A binder for this site had to reconcile two kinds of chemistry: acidic and basic side chains that are costly to strip of water, and hydrophobic ones interspersed among them that benefit from being covered. The target was the Phage-Barnase-EndoU-ColicinE5/D-RelE like nuclease 3 domain-containing protein from Eubacterium, and the binder was an 88-residue minibinder. All structures and binding outcomes here came from computation, and none was measured.

Target sequence, possibly one domain of the protein: MVVLGYISEEIINTLRLDLSPGAPIYIGESNIRHMKKSHPEDYKRYRHLLKEILNDPDYVGINPSDQSIEFVKEIQMEDEFIKVAVRVSRNGKHYARTLYKLNTRRTLNFIRDGKLLKIDRKH

Starting binder: QSIDEEELFFSEEELKLLKEASEMIKKLSRKELKELIKELSKNASPRTAKYIRKVKYKLKRGGKISGYISATAIRRIYKVLKEIYKKR

The two are predicted to dock like this:
Amino acid sequence: MVVLGYISEEIINTLRLDLSPGAPIYIGESNIRHMKKSHPEDYKRYRHLLKEILNDPDYVGINPSDQSIEFVKEIQMEDEFIKVAVRVSRNGKHYARTLYKLNTRRTLNFIRDGKLLKIDRKH
Amino acid sequence: QSIDEEELFFSEEELKLLKEASEMIKKLSRKELKELIKELSKNASPRTAKYIRKVKYKLKRGGKISGYISATAIRRIYKVLKEIYKKR
Repeated sequence: MVVLGYISEEIINTLRLDLSPGAPIYIGESNIRHMKKSHPEDYKRYRHLLKEILNDPDYVGINPSDQSIEFVKEIQMEDEFIKVAVRVSRNGKHYARTLYKLNTRRTLNFIRDGKLLKIDRKH
Repeated sequence: QSIDEEELFFSEEELKLLKEASEMIKKLSRKELKELIKELSKNASPRTAKYIRKVKYKLKRGGKISGYISATAIRRIYKVLKEIYKKR
């Protein structure tokens, strides 16, 4: 189990989360195994950005069906949006559970509709 | 089967390619930079083509090819640079 990043105060405020700033985001072997199995090509292409996506996302949101925190990075060179979904487990820890490429048009619609919220970059 | 943190970063090979590509771009003439932009924009979406035009100034000044690219893009950029350098 490894810490990939932290849920910043900015993200907490943007999403109105009931969390203390700096809550760690973990990844375990089962999470990596799931990412490799479910979206193998996306994992291969973007696994090196997991920490970057979690610590410096371009957009964030809440998935209403499972309450996961969605961290989205725009990869302008590829015209792609990459999501990492984070979920709290029973033990109160946050785990990165999925990594995959989003459909670009649908993602732009989510941004327009306020389902994904833009993060202004800052320290 | 513990998690190897190194798996979650660019490989040593990928980091080497990124560093070499950055140095190669810094040394391009204006004509060669135009060729790089043309090749990278080939079949690119309008959004990507606009981004590539914006990034060219940062790249020419010795800016990094940032970690905001796919592993496939790293190799594609390097391949195009090698072709440009062969024409010198």

Each mutant was compared with the reference, the best design up to that point. Swaps were always in the binder, and the residues they touched were the target's.

The first mutant changed arginine 47 to leucine and tyrosine 68 to glutamate. Arg47 had formed salt bridges with target Glu74 and Asp79, while Tyr68 grazed Glu52 and Ile75. Predicted affinity was lower. The binder could not be placed reliably, perhaps because it had lost a complementary charge and brought an acid near target Glu52.

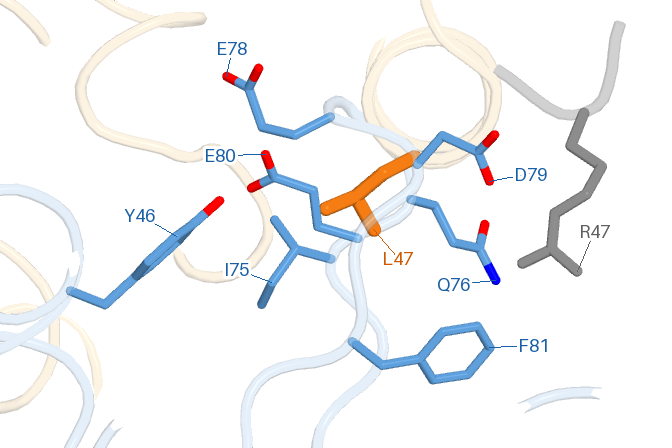
Arginine 47 to leucine, overlaid on the reference pose, with the old side chain gray, the new one orange and target residues, including Glu78 and Asp79, blue. Dashes in these pictures mark polar contacts in a single prediction; the discussion ignores those that don't recur across predictions.

Isoleucine 3 to leucine came with glutamate 7 to tyrosine, both in the first helix. Ile3 had nestled against target Met1, Val2, Ile27, Gly28, Glu29 and Ile32; Glu7 had a salt bridge to Lys36 and a backbone hydrogen bond to Arg47. The result was a predicted loss, with no dependable pose. Altered branching or the missing charge could have been responsible.

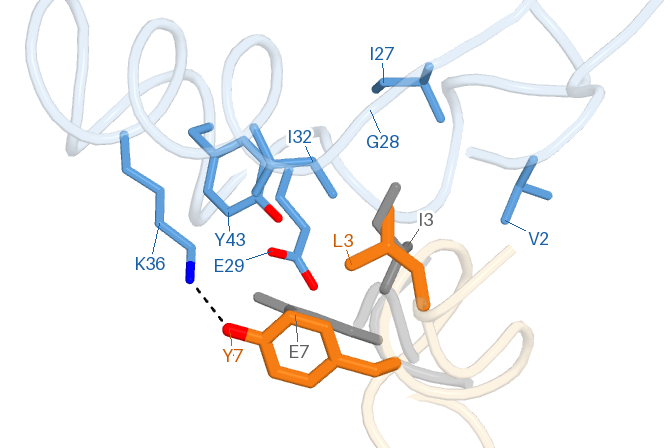
Isoleucine 3 to leucine and glutamate 7 to tyrosine, near target Ile27, Ile32 and Lys36.

Glutamate 7 to lysine and tyrosine 68 to histidine replaced the partner of target Lys36 and the ring beside Glu52. Predicted affinity fell, and the binding mode was uncertain. Repulsion between the new lysine and target Lys36 was a plausible cause.

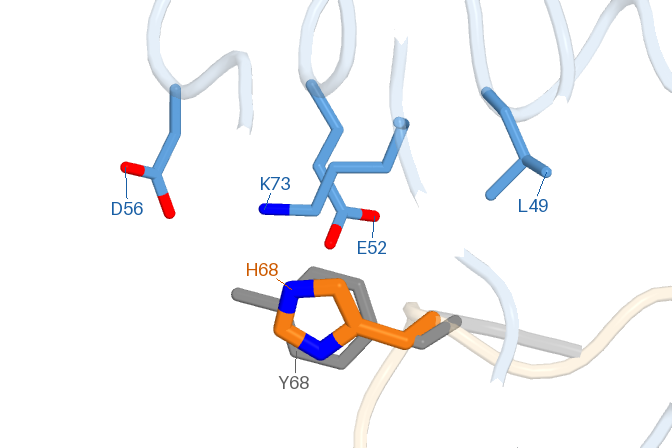
Tyrosine 68 to histidine, near target Leu49, Glu52 and Lys73.

Another mutant combined leucine 8 to arginine with serine 70 to glutamate. Leu8 had skimmed a patch including target Leu4, Ile27, Ile32 and Leu50, while the loop residue Ser70 lay against Arg45 and Tyr46 and hydrogen-bonded to Glu78. A predicted loss followed, without a settled pose. A charge probably suited the hydrophobic patch poorly, as did an acid beside target Glu78.

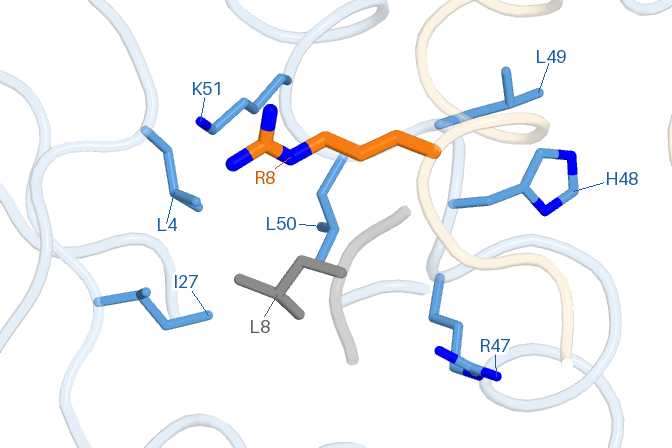
Leucine 8 to arginine, overlaid on the reference pose near target Leu4, Ile27 and Leu50.

Arginine 47 to methionine and tyrosine 68 to histidine altered the bridge to target Glu74 and Asp79 and the faint contact with Glu52. Predicted affinity was lower, and the placement was unreliable. Methionine is long but uncharged, so the result was consistent with a need for positive charge here.

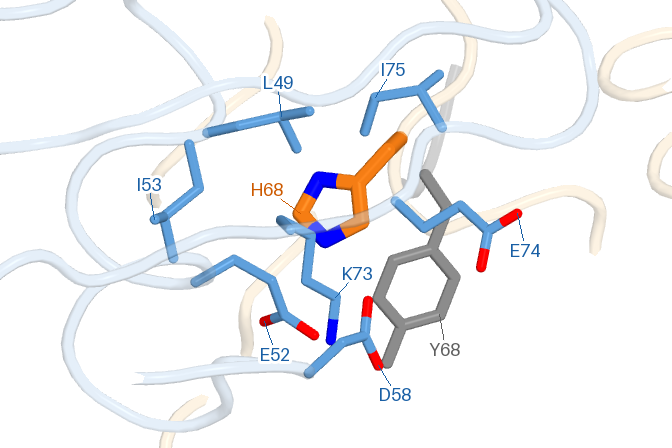
Tyrosine 68 to histidine, overlaid on the reference pose near target Glu52, Lys73 and Ile75.

Isoleucine 3 to glutamate was paired with serine 45 to threonine. Ile3 had covered the surface around target Ile27 and Glu29, and Ser45 had hydrogen-bonded to Asp79. The pair gave a predicted loss. No trustworthy complex emerged, but exchanging hydrophobic packing for an acid near target Glu29 seemed the likelier cause.

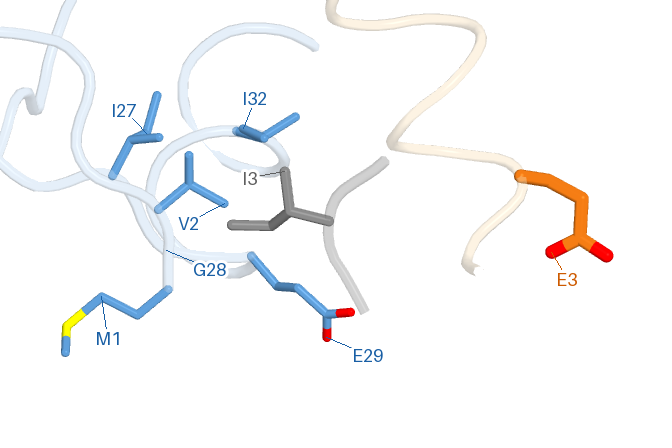
Isoleucine 3 to glutamate, overlaid on the reference pose near target Ile27, Glu29 and Ile32.

Next came leucine 8 to histidine and isoleucine 69 to methionine. Leu8 had bordered the hydrophobic patch, while Ile69 touched target Met77 and made a backbone hydrogen bond to His48. Predicted affinity dropped, leaving the pose in doubt. Histidine may have been too polar for the patch, though neither swap was tested alone.

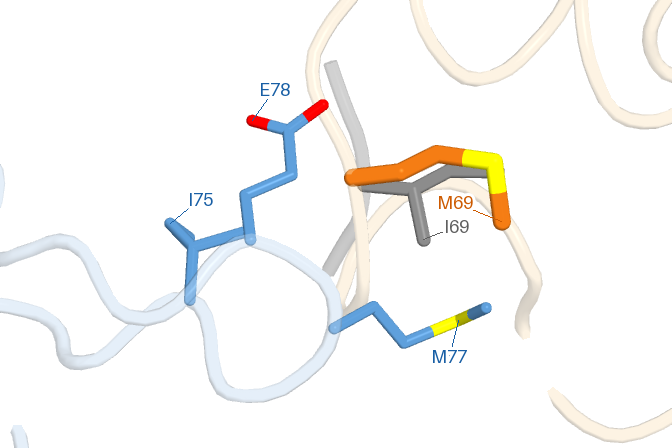
Isoleucine 69 to methionine, near target Ile75, Met77 and Glu78.

Isoleucine 69 to tyrosine and serine 70 to aspartate changed adjacent loop residues that had contacted target Met77 and Glu78, respectively. This was a predicted loss. The geometry was unresolved, but crowding by the ring or repulsion between the acids could have explained it.

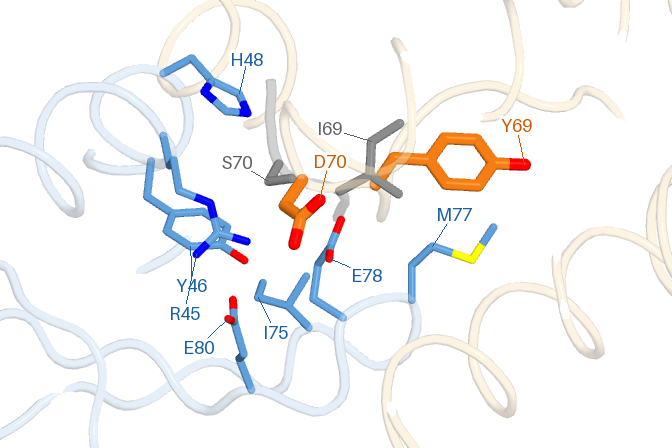
Isoleucine 69 to tyrosine and serine 70 to aspartate, overlaid on the reference pose near target Tyr46, Met77 and Glu78.

Aspartate 4 to glutamate accompanied tyrosine 68 to lysine. Asp4, in the first helix, had no consistent partner, and Tyr68 only brushed target Glu52 and Ile75. The predicted gain was large, and this mutant became the reference. Glu4 hydrogen-bonded to the backbone of target Met1 and lay against Glu29 and Ile32, while binder Ile3 gave up some packing. Lys68 touched target Leu49 and formed a salt bridge with Glu52. Longer reach and better charge pairing may both have contributed.

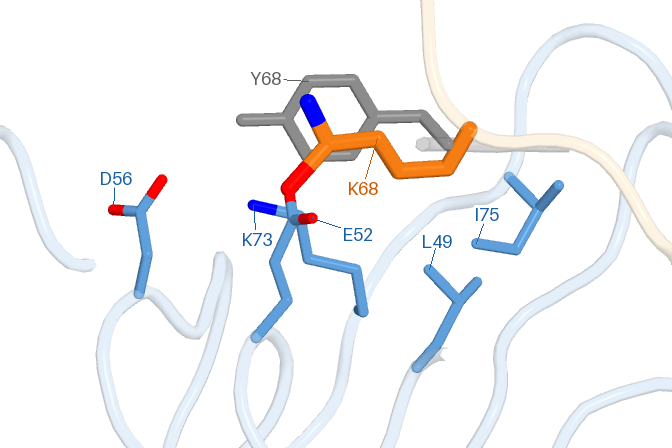
Tyrosine 68 to lysine, near target Leu49 and Glu52.

Glutamate 4 to methionine and glutamate 5 to asparagine replaced the residues that bonded to target Met1 and rested on Val2. Predicted affinity was much lower, with no reliable pose. Methionine could not reproduce the carboxylate's hydrogen bond, which may have been part of the cost.

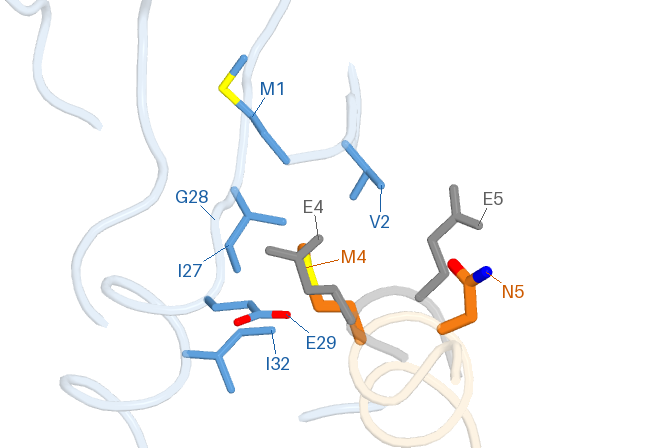
Glutamate 4 to methionine and glutamate 5 to asparagine, near target Met1, Val2 and Glu29.

Glutamate 4 to asparagine changed the partner of target Met1 again, now alongside isoleucine 77 to aspartate, at a fifth-helix position that scarcely reached target Met77. A large predicted loss resulted, and the placement was uncertain. Asparagine, like the original aspartate, may have been too short, and an acid in place of isoleucine may have disturbed the binder's fold.

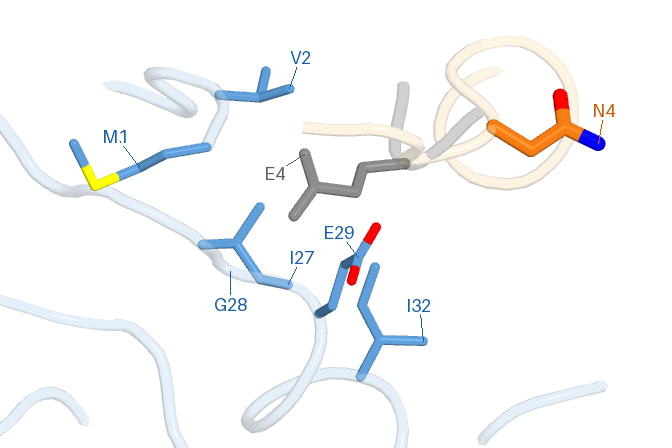
Glutamate 4 to asparagine, near target Met1, Glu29 and Ile32.

In the loop after the first helix, phenylalanine 9 to serine was combined with phenylalanine 10 to leucine. Phe9 had made a backbone hydrogen bond to target Arg47, and Phe10 had leaned on His48. Predicted affinity was higher, and both swaps were carried forward. Ser9 made only glancing contacts, and Leu10 stayed on target His48. Binder Glu7 gained a backbone hydrogen bond to target Tyr43 and binder Leu8 reached Ile27, although binder Glu4 and Glu5 lost packing. The smaller side chains perhaps let the helix resettle.

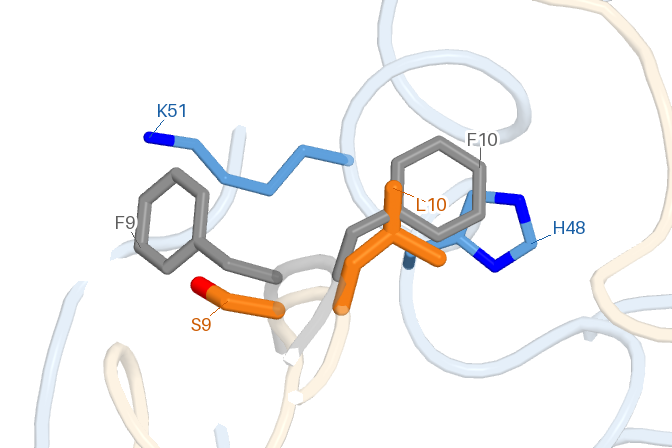
Phenylalanine 9 to serine and phenylalanine 10 to leucine, near target His48 and Lys51.

Serine 45 to threonine and serine 66 to asparagine changed one loop residue bonded to target Asp79 and another with no lasting contact. Predicted affinity was essentially unchanged, so the reference stayed. Thr45 kept the hydrogen bond and Asn66 found no partner, suggesting that either hydroxyl side chain could serve at position 45.

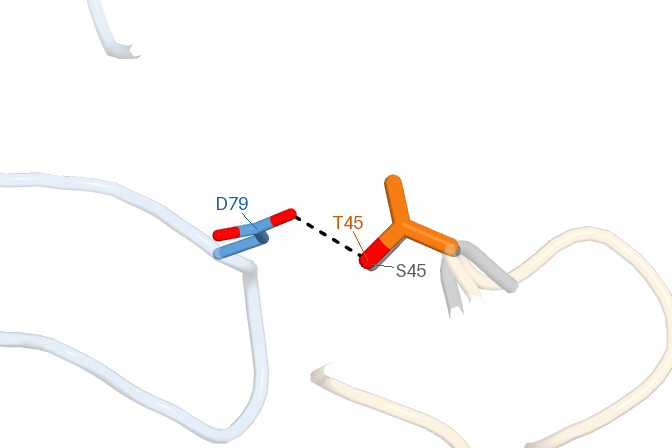
Serine 45 to threonine, beside target Asp79.

Glycine 67 to valine was joined by lysine 68 to tyrosine. Gly67 had grazed target His48 and Leu49, while Lys68 now rested on Glu52, close to the like charge of Lys73. The predicted loss was large, and no clear pose emerged. Valine may have restricted the loop's shape, while tyrosine removed its charge beside target Glu52.

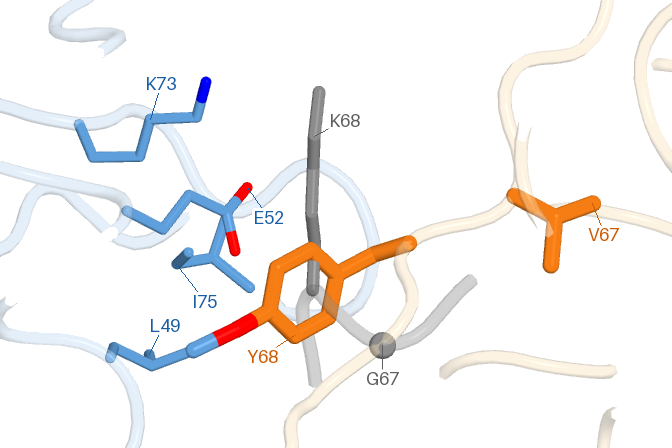
Glycine 67 to valine and lysine 68 to tyrosine, near target Leu49, Glu52 and Lys73.

Lysine 34 to glutamate, at a third-helix position without steady target contact, was then tried with glycine 67 to valine, beside target His48 and Leu49. Predicted affinity fell sharply, and the pose was doubtful. The shared valine became the stronger suspect, although it was never tested alone.

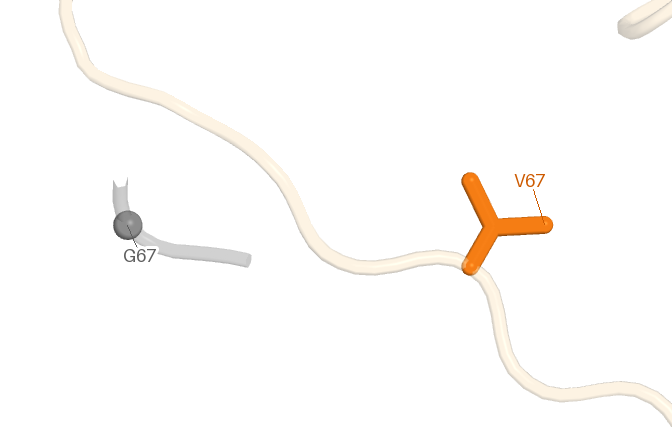
Glycine 67 to valine, overlaid on the reference pose, with no target residue near enough to draw.

Glutamine 1 to methionine and alanine 44 to phenylalanine changed two loop residues that lacked stable partners. The outcome was a large predicted loss. The new methionine stayed free, Phe44 reached target Met77, and binder Leu8 gained contact with target Ile32. These contacts did not explain the loss.

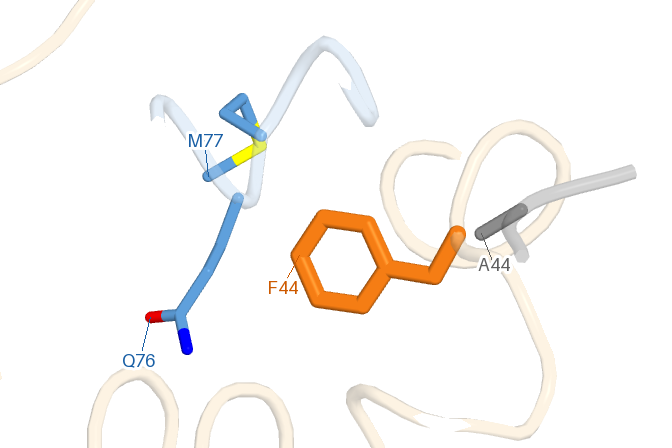
Alanine 44 to phenylalanine near target Gln76 and Met77, with the reference overlaid on the mutant's pose.

Threonine 48 to alanine came with isoleucine 69 to proline. Thr48, in the fourth helix, had hydrogen-bonded to the target backbone at Gln76 and Asp79, and both old residues had touched Met77. The pair brought a predicted gain and became the reference. Ala48 sat against target Glu78, and Pro69 kept the backbone hydrogen bond to His48. Binder Leu59 and Ile65 now met target Met77, and binder Glu4 regained Glu29. Reduced bulk may have allowed repacking around the methionine, and proline may have stiffened the loop.

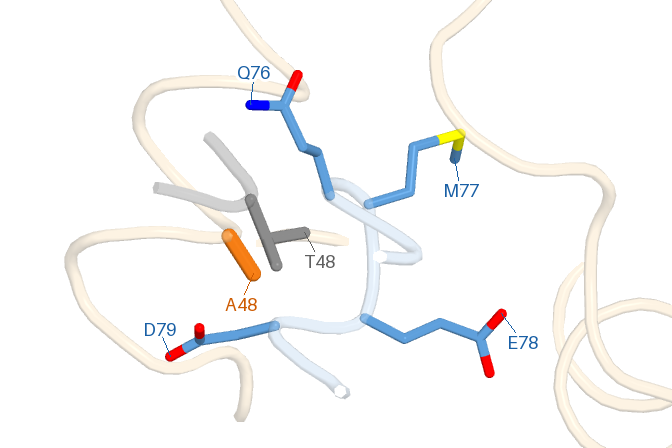
Threonine 48 to alanine, near target Gln76, Met77, Glu78 and Asp79.

Leucine 10 to phenylalanine and lysine 68 to tyrosine restored starting residues at positions touching target His48 and Glu52. Predicted affinity was lower. Phe10 retained the His48 contact, but Tyr68 moved onto target Met77. Despite new polar contacts elsewhere, binder Leu59 lost target Met77 and binder Ser66 lost its backbone pairing with Gln76. The ring may have disrupted that local fit.

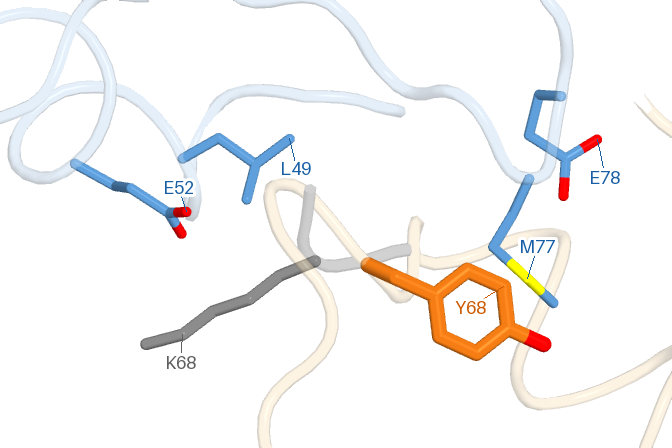
Lysine 68 to tyrosine, near target Glu52, Met77 and Glu78.

The best design overall therefore carried aspartate 4 to glutamate, phenylalanine 9 to serine, phenylalanine 10 to leucine, threonine 48 to alanine, tyrosine 68 to lysine and isoleucine 69 to proline. Its predicted affinity was far higher than the starting binder's, and its interface was modelled with confidence.

Final binder: QSIEEEELSLSEEELKLLKEASEMIKKLSRKELKELIKELSKNASPRAAKYIRKVKYKLKRGGKISGKPSATAIRRIYKVLKEIYKKR

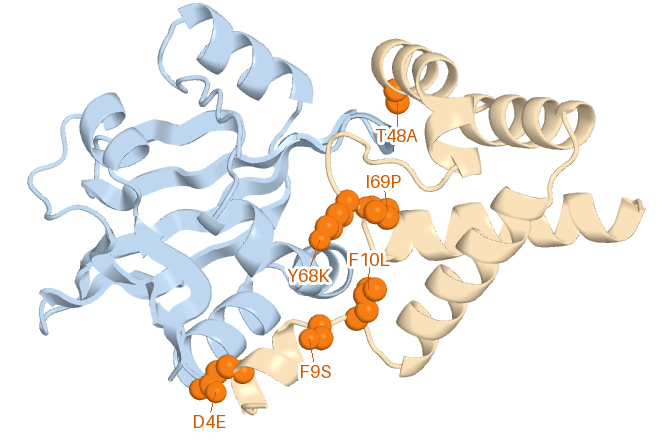
The final complex, with the target pale blue, the binder pale orange and side chains that differ from the start as orange spheres.

The predictions favored a binder that held two regions of the target, although paired swaps left each individual preference an inference. In the first helix, they favored Glu4 reaching the backbone of target Met1, Glu7 pairing with Lys36, and a hydrophobic Leu8 covering Leu4, Ile27, Ile32 and Leu50. In the second region, binder Tyr51, Ile52, Leu59 and Ile65 surrounded target Met77. The nearby target acids were met by a positive charge at binder position 47 and small hydroxyl side chains at 45 and 70.

Around these anchors, the predictions favored smaller side chains at binder positions 9, 10 and 48, and glycine, lysine and proline at 67 to 69. They disfavored mutants that placed acids at 3, 68 or 70, put polar residues at 8, removed the salt bridges at 7 or 47, or added bulk at 44 or 67. Extra contacts alone did not ensure a predicted gain.